A binder for this ASCH domain-containing protein from Bacillota faces a mixed chemical problem. The site combines nonpolar side chains, glycine-rich loops and many acidic residues. Covering nonpolar surface is generally favorable, but carboxylates and backbone groups that lose their water need new polar partners.

Target sequence: MTGEMMWEAYCCKTNTNRNARHDIWKFCGGGAVADKLANLVLAGIKTATASTKLAYELGGENLPEVGTYSVILFDNEEAACIIRDTKVSVVPFNQVSADHAFKEGEDNRSLNKWREVHRRAFTPDYEAAGLDFDEKGDCVLEEFEVVYR

Starting minibinder, 69 residues: SEEEEIIEEKMKRLEELGFSEKQMKIAKKYLEKIIKNSKKKNGKIDREKIEKYFNYLVKILANPSYRRI

Here is the predicted structure of the unmutated complex.
Amino acid sequence: MTGEMMWEAYCCKTNTNRNARHDIWKFCGGGAVADKLANLVLAGIKTATASTKLAYELGGENLPEVGTYSVILFDNEEAACIIRDTKVSVVPFNQVSADHAFKEGEDNRSLNKWREVHRRAFTPDYEAAGLDFDEKGDCVLEEFEVVYR
Amino acid sequence: SEEEEIIEEKMKRLEELGFSEKQMKIAKKYLEKIIKNSKKKNGKIDREKIEKYFNYLVKILANPSYRRI
Repeated sequence: MTGEMMWEAYCCKTNTNRNARHDIWKFCGGGAVADKLANLVLAGIKTATASTKLAYELGGENLPEVGTYSVILFDNEEAACIIRDTKVSVVPFNQVSADHAFKEGEDNRSLNKWREVHRRAFTPDYEAAGLDFDEKGDCVLEEFEVVYR
Repeated sequence: SEEEEIIEEKMKRLEELGFSEKQMKIAKKYLEKIIKNSKKKNGKIDREKIEKYFNYLVKILANPSYRRI
């Protein structure tokens, strides 16, 4: 099932407005990690995600809001599930909490490992803007629930 | 100049890929910053670094949601 097919099925089943804000995407932009993270969401282990605020600025898009839907894809473009944001915050990288790192459900779920991984993963966003990674740079933190699978 | 040639080349590639005028304006702004920050110690332009960073910029322009971890 494609992401658009899953969105339509969800809207039909729940009588949700098809014009409700929704994004269709893969964790980390794809690859084996996209499948790994999608499966953590389906298992109820991953209930949060993070991105740079800079990526939204570069893309010219508004930040997500509480109630924003996302259709999560596997690397092969098949829809895995639909999530709905329950909390959105903007937090400097060096102020991201251990609680958020735990909710992301990745690796050993520790803040130290979260920082190591995300410093490396976020650096390309800064480099695309002609900048070095910034420990005080804003992160967009989202918590979410699975609403369709 | 070499900088102007790189900008013209990259902007032509974006146009051929079908990016909008708005996306092209954003891309040009950040491409200029990429070039400024991609000079070698001897002051010469680091084309390999520019290519790498510009490719990240193009990916973000095409799908900013792609950057969720």

All structures and binding effects described here are predicted by computation, not measured. The binder meets the target through its second and third helices and a C-terminal loop. Each mutant is made from, and compared with, the best design so far, called the parent, and substituted positions always belong to the binder.

The first mutant changes N to K at position 37, in helix 2, where asparagine hydrogen-bonds to the backbone of target G130. The predicted gain is large, and this becomes the parent. Lysine lies along target G130 and L131 and forms a salt bridge with D132, so its reach and charge probably both help.

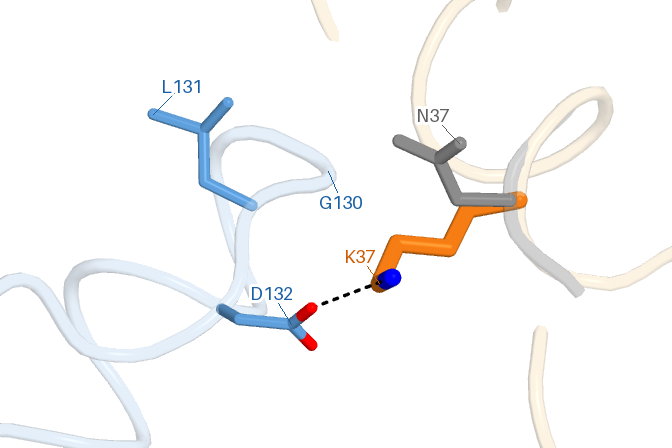
N to K at position 37 beside target G130, L131 and D132, with the old side chain gray, the new one orange and target residues blue. The close-ups each come from a single predicted structure, whose polar contacts are dashed; some don't hold up in repeat predictions, and the text doesn't count them.

Next comes Y to F at position 53, a helix 3 residue resting against target E127. This is a far poorer predicted binder. Phenylalanine still touches E127, and the parent's hydroxyl has no hydrogen bond to the target to lose, so the local contacts do not explain the result.

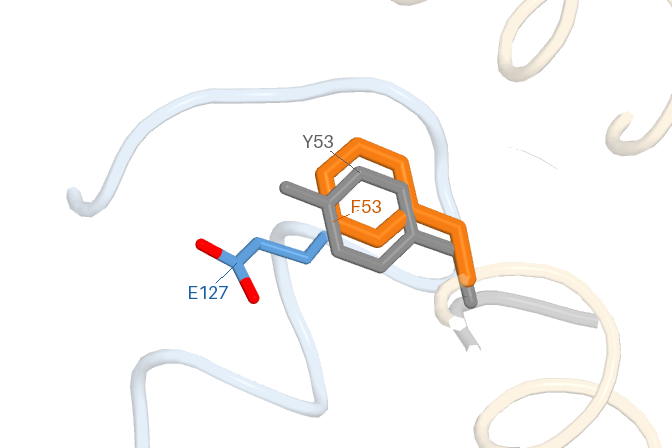
Y to F at position 53, beside target E127.

Further along helix 3, I to K at position 60 replaces a side chain nestled against target A55, L58 and D125. The calculation strongly disfavors it. Lysine pairs with D125 but leaves A55, and binder L57 loses target A128. The salt bridge apparently cannot repay the disturbed nonpolar packing.

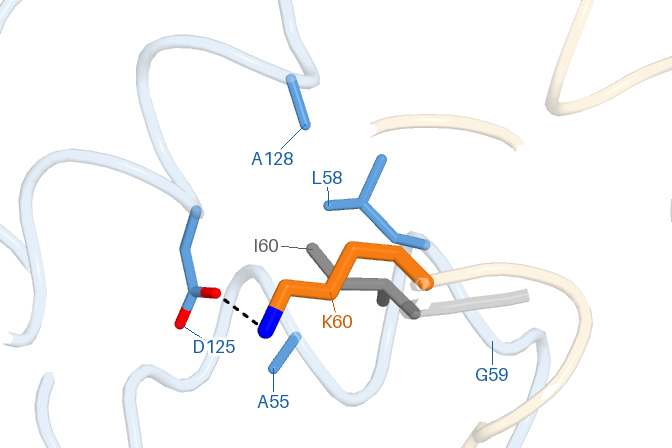
I to K at position 60, among target A55, L58 and D125.

I to M at position 60 offers the same patch a flexible, uncharged chain. A large predicted loss follows. Methionine keeps only target A55, suggesting that hydrophobicity is not enough without a matching shape.

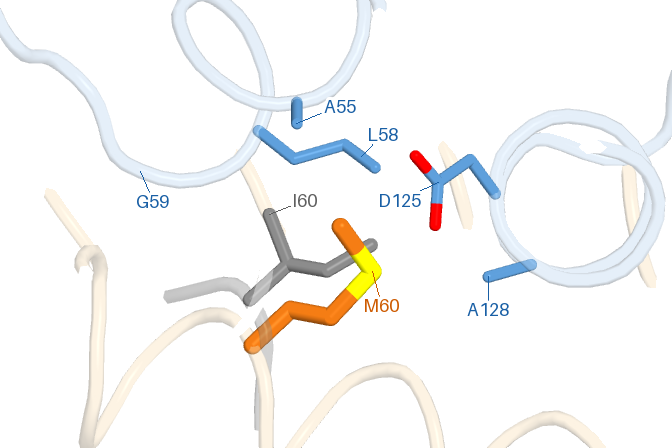
I to M at position 60, among target A55, L58 and D125.

One mutant combines Y to K at position 56 with I to V at position 60. The tyrosine covers target P124, E127 and A128, beside the isoleucine's patch. The pair is a much poorer predicted binder. Lysine forms a salt bridge with E127 but leaves P124, while valine touches target L58 and A128 and gives up A55 and D125. Lost packing may be responsible, though neither substitution can be blamed alone.

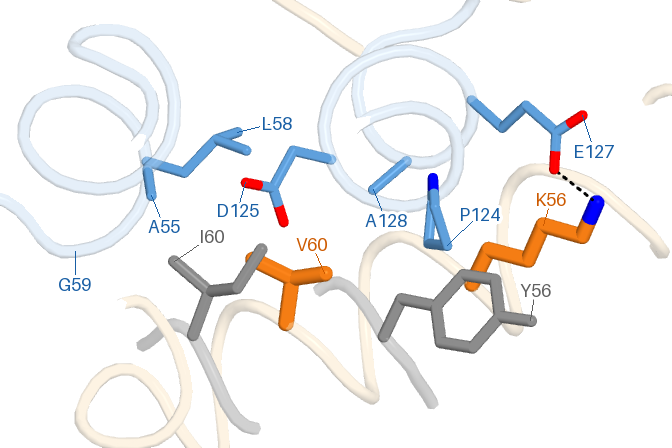
Y to K at position 56 and I to V at position 60, near target L58, P124, E127 and A128.

In the terminal loop, S to R at position 65 replaces a small residue touching target W25. The calculation favors this mutant, which becomes the parent. Arginine retains W25, reaches target D23 and forms a salt bridge with E61, plausibly because a long cation suits this acidic rim.

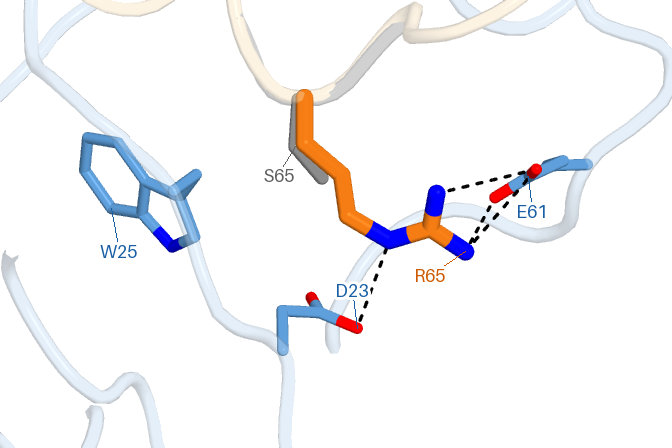
S to R at position 65, with target D23, W25 and E61.

P to V at position 64 alters the neighboring residue, which contacts target G59 and E61. Predicted binding is essentially unchanged, and proline stays. Valine trades G59 for target A55 and Y56, apparently an even exchange.

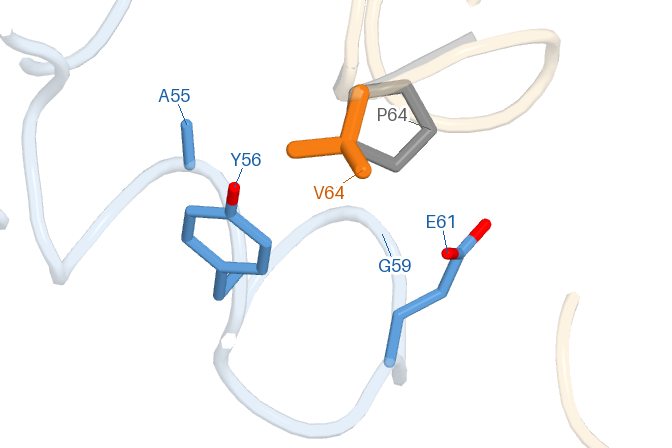
P to V at position 64, with target A55, Y56, G59 and E61.

I to V at position 69 shortens the C-terminal residue, whose side chain meets target C28, H118 and F122 while its backbone hydrogen-bonds to K46, T49 and A50. The calculation has no real preference, and the parent stands. Valine preserves all these contacts, so the extra carbon seems dispensable.

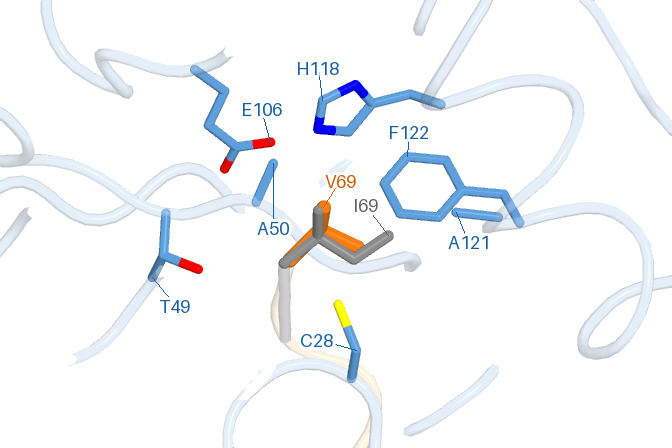
I to V at position 69, near target C28, H118 and F122.

R to P at position 68 replaces an arginine that forms salt bridges with target D23 and E142, hydrogen-bonds to target Y56 and lies against W25 and T49. The predicted loss is large. Proline keeps the packing and a backbone bond to target C28, but the polar side-chain contacts vanish, as does binder Y66's backbone bond to target G29. Both lost charge and a constrained backbone could contribute.

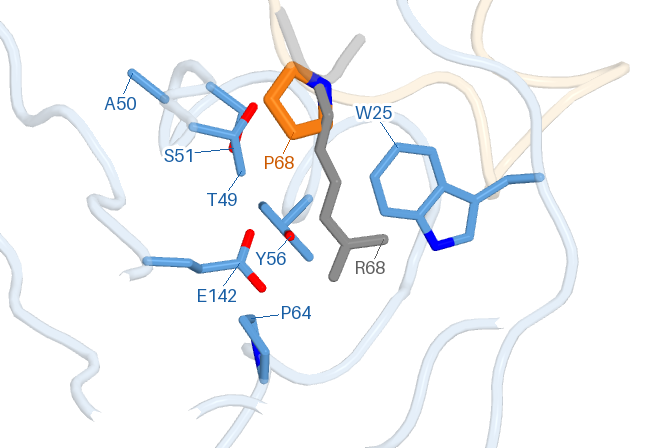
R to P at position 68, near target W25, T49, Y56 and E142.

L to I at position 57 rearranges a helix 3 side chain that sits against target A128. This mutant is strongly disfavored by the calculation. Isoleucine only grazes A128, and binder I60 loses target D125. Branching closer to the backbone probably spoils the fit of this helix face.

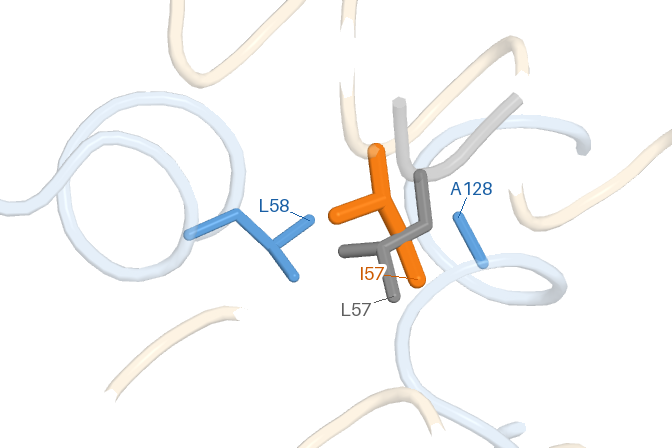
L to I at position 57, beside target L58 and A128.

In helix 2, K to R at position 22 exchanges a residue that hydrogen-bonds to the backbone of target G60. There is no clear predicted gain or loss, so lysine remains. Arginine makes the same bond with a little added packing, suggesting that either cation serves.

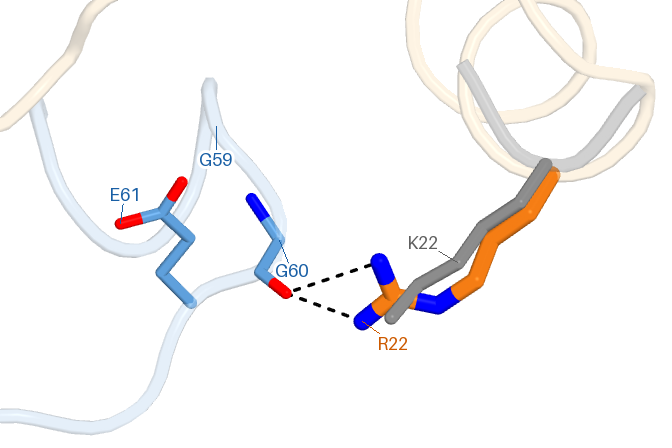
K to R at position 22, beside target G59, G60 and E61.

R to K at position 67 replaces a loop residue that touches target A55, pairs with D125 and hydrogen-bonds to the backbone of A121. The result is a poorer predicted binder. Lysine keeps the salt bridge but loses A55 and A121, so arginine's broad guanidinium group seems to supply more than charge.

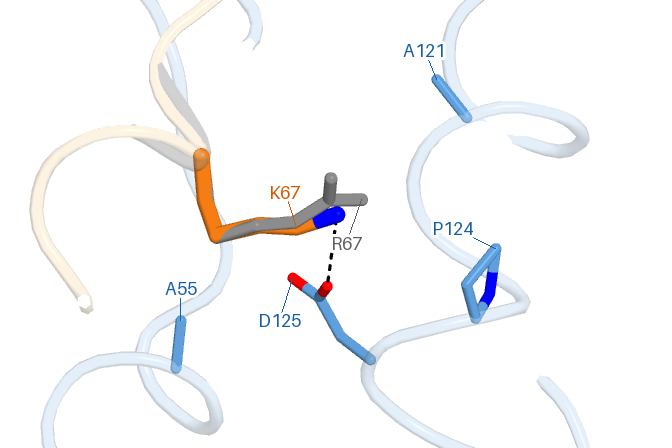
R to K at position 67, with target A55, A121 and D125.

I to Y at position 34 places an aromatic ring where helix 2 meets target A128. The calculation shows a large loss. The tyrosine cannot be placed reliably in the model, so crowding is only a guess at the cause.

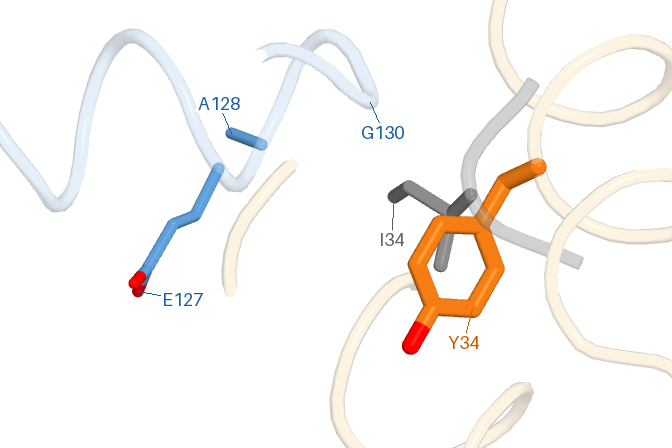
I to Y at position 34, near target E127, A128 and G130.

I to F at position 60 brings a ring to isoleucine's place against target A55, L58 and D125. Predicted binding falls sharply. Phenylalanine gains target P124 and A128 but loses A55, while binder L57 loses A128 and binder R67 its bond to target A121. The ring appears to make room at its neighbors' expense.

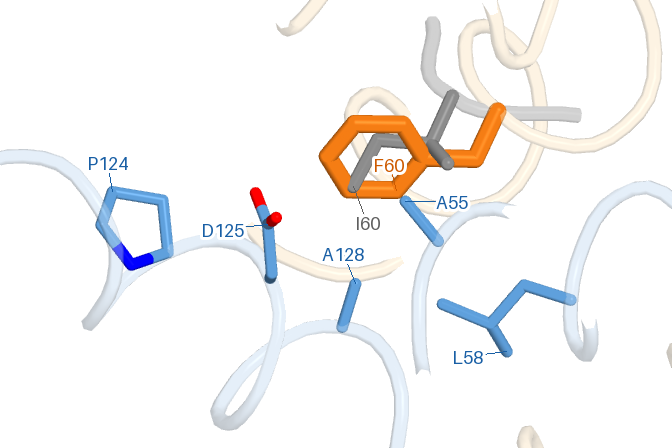
I to F at position 60, among target A55, L58, P124, D125 and A128.

Another mutant pairs Q to K at position 23 with Y to N at position 66. The glutamine has no persistent target partner; the tyrosine touches target W25 and G29 and shares a backbone hydrogen bond with G29. This is a better predicted binder, and both substitutions pass into the parent. Lysine bonds to the backbone of target G59 and pairs with E61. Asparagine keeps G29 and adds hydrogen bonds to the target backbone at K26 and C28. Either set of polar contacts, or both, could explain the gain.

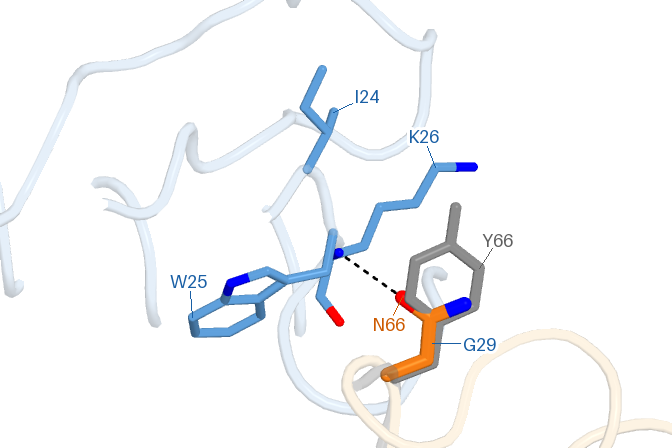
Y to N at position 66, with target I24, W25, K26 and G29.

R to T at position 68 comes with I to V at position 69. The arginine engages target D23, Y56 and E142, and the isoleucine target C28, H118, A121 and F122. Predicted binding holds about level, and the parent is kept. Threonine loses those polar contacts, and valine loses A121, F122 and a bond to target T49. However, binder R65 shifts to target Y56, S70 and E142, which may compensate.

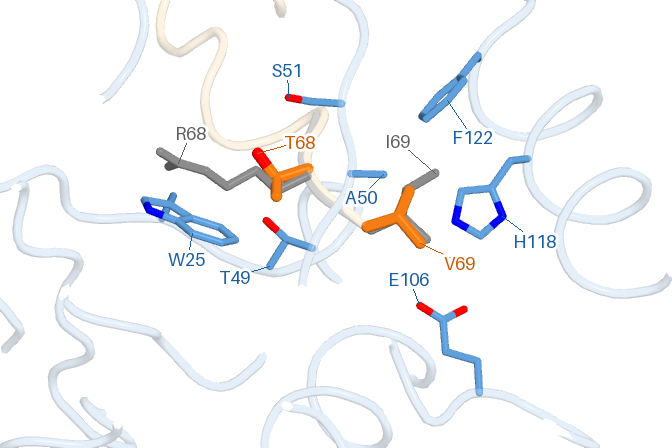
R to T at position 68 and I to V at position 69, near target W25, T49, H118 and F122.

I to Y at position 60 is combined with R to Y at position 65. The isoleucine occupies its usual patch, and the arginine lies on target W25 while pairing with D23 and E61. Together they give a large predicted loss. Binder Y60 adds hydrogen bonds to target D125, but its helix neighbors lose packing, and binder Y65 trades salt bridges for a hydrogen bond to E61. Crowding and lost charge are both plausible causes.

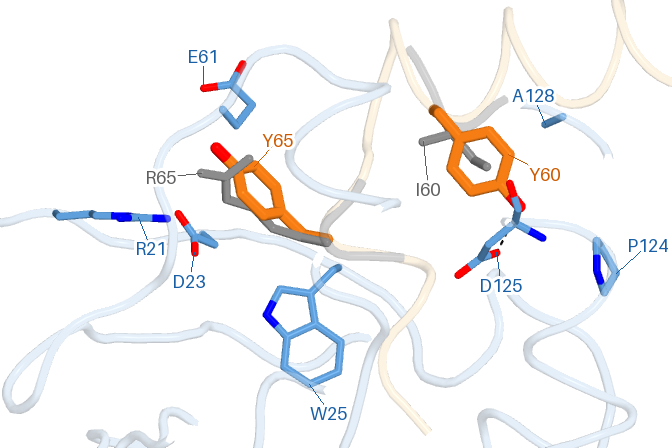
I to Y at position 60 and R to Y at position 65, near target D23, W25, E61 and D125.

P to V at position 64 returns in the current parent, where proline touches target A55, G59 and E61. The calculation is again indifferent, and proline is retained. Valine swaps G59 for target Y56, reinforcing the impression that either residue fits.

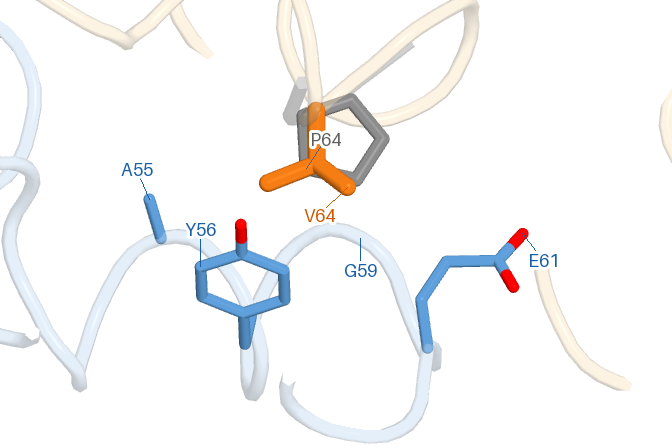
P to V at position 64, beside target A55, Y56, G59 and E61.

P to V at position 64 is then joined by R to T at position 68, removing that proline and the arginine paired with target D23 and E142. Predicted binding is about the same, and neither is adopted. Threonine keeps target W25, T49 and C28, and binder R65 again takes over target Y56 and E142. This recurring shift may explain why threonine is tolerated where proline is not.

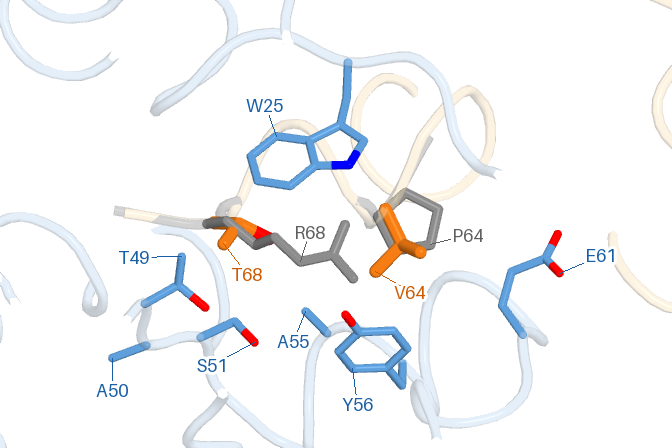
P to V at position 64 and R to T at position 68, near target W25, T49, A55 and Y56.

The best design overall carries K23, K37, R65 and N66. It is a far better predicted binder than the start, with a confidently modelled interface.

Final sequence: SEEEEIIEEKMKRLEELGFSEKKMKIAKKYLEKIIKKSKKKNGKIDREKIEKYFNYLVKILANPRNRRI

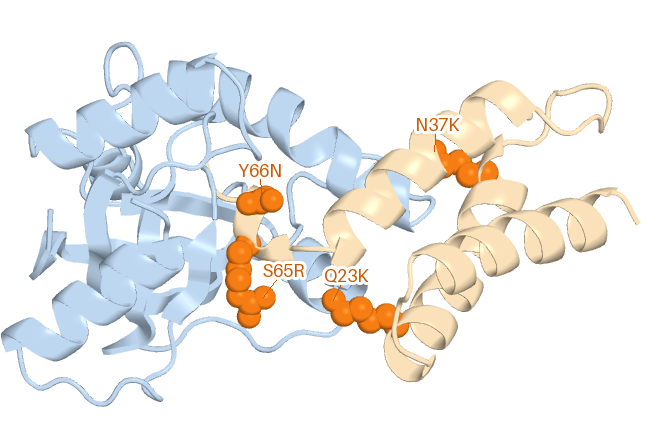
The final complex, with the target pale blue, the binder pale orange and side chains that differ from the start as orange spheres.

For this target, the predictions favor a closely fitted nonpolar center bordered by positive charge. Keep binder I34, L57 and I60 against the surface formed by target A55, L58 and A128, and retain the tyrosines at 53 and, less certainly, 56. Around them, favor lysine at 37 for target D132, arginine at 65 for target D23 and E61, and arginine at 67 for target D125 and A121. Lysine at 23 and asparagine at 66 are supported only as a pair.

The terminal loop is best left with its backbone bonds to target C28, G29 and A50, although valine at 64 or 69 is tolerated, as is threonine at 68 in designs carrying R65. Avoid proline at 68, and avoid adding bulk or charge or altering branching in the nonpolar center, where even conservative substitutions bring large predicted losses.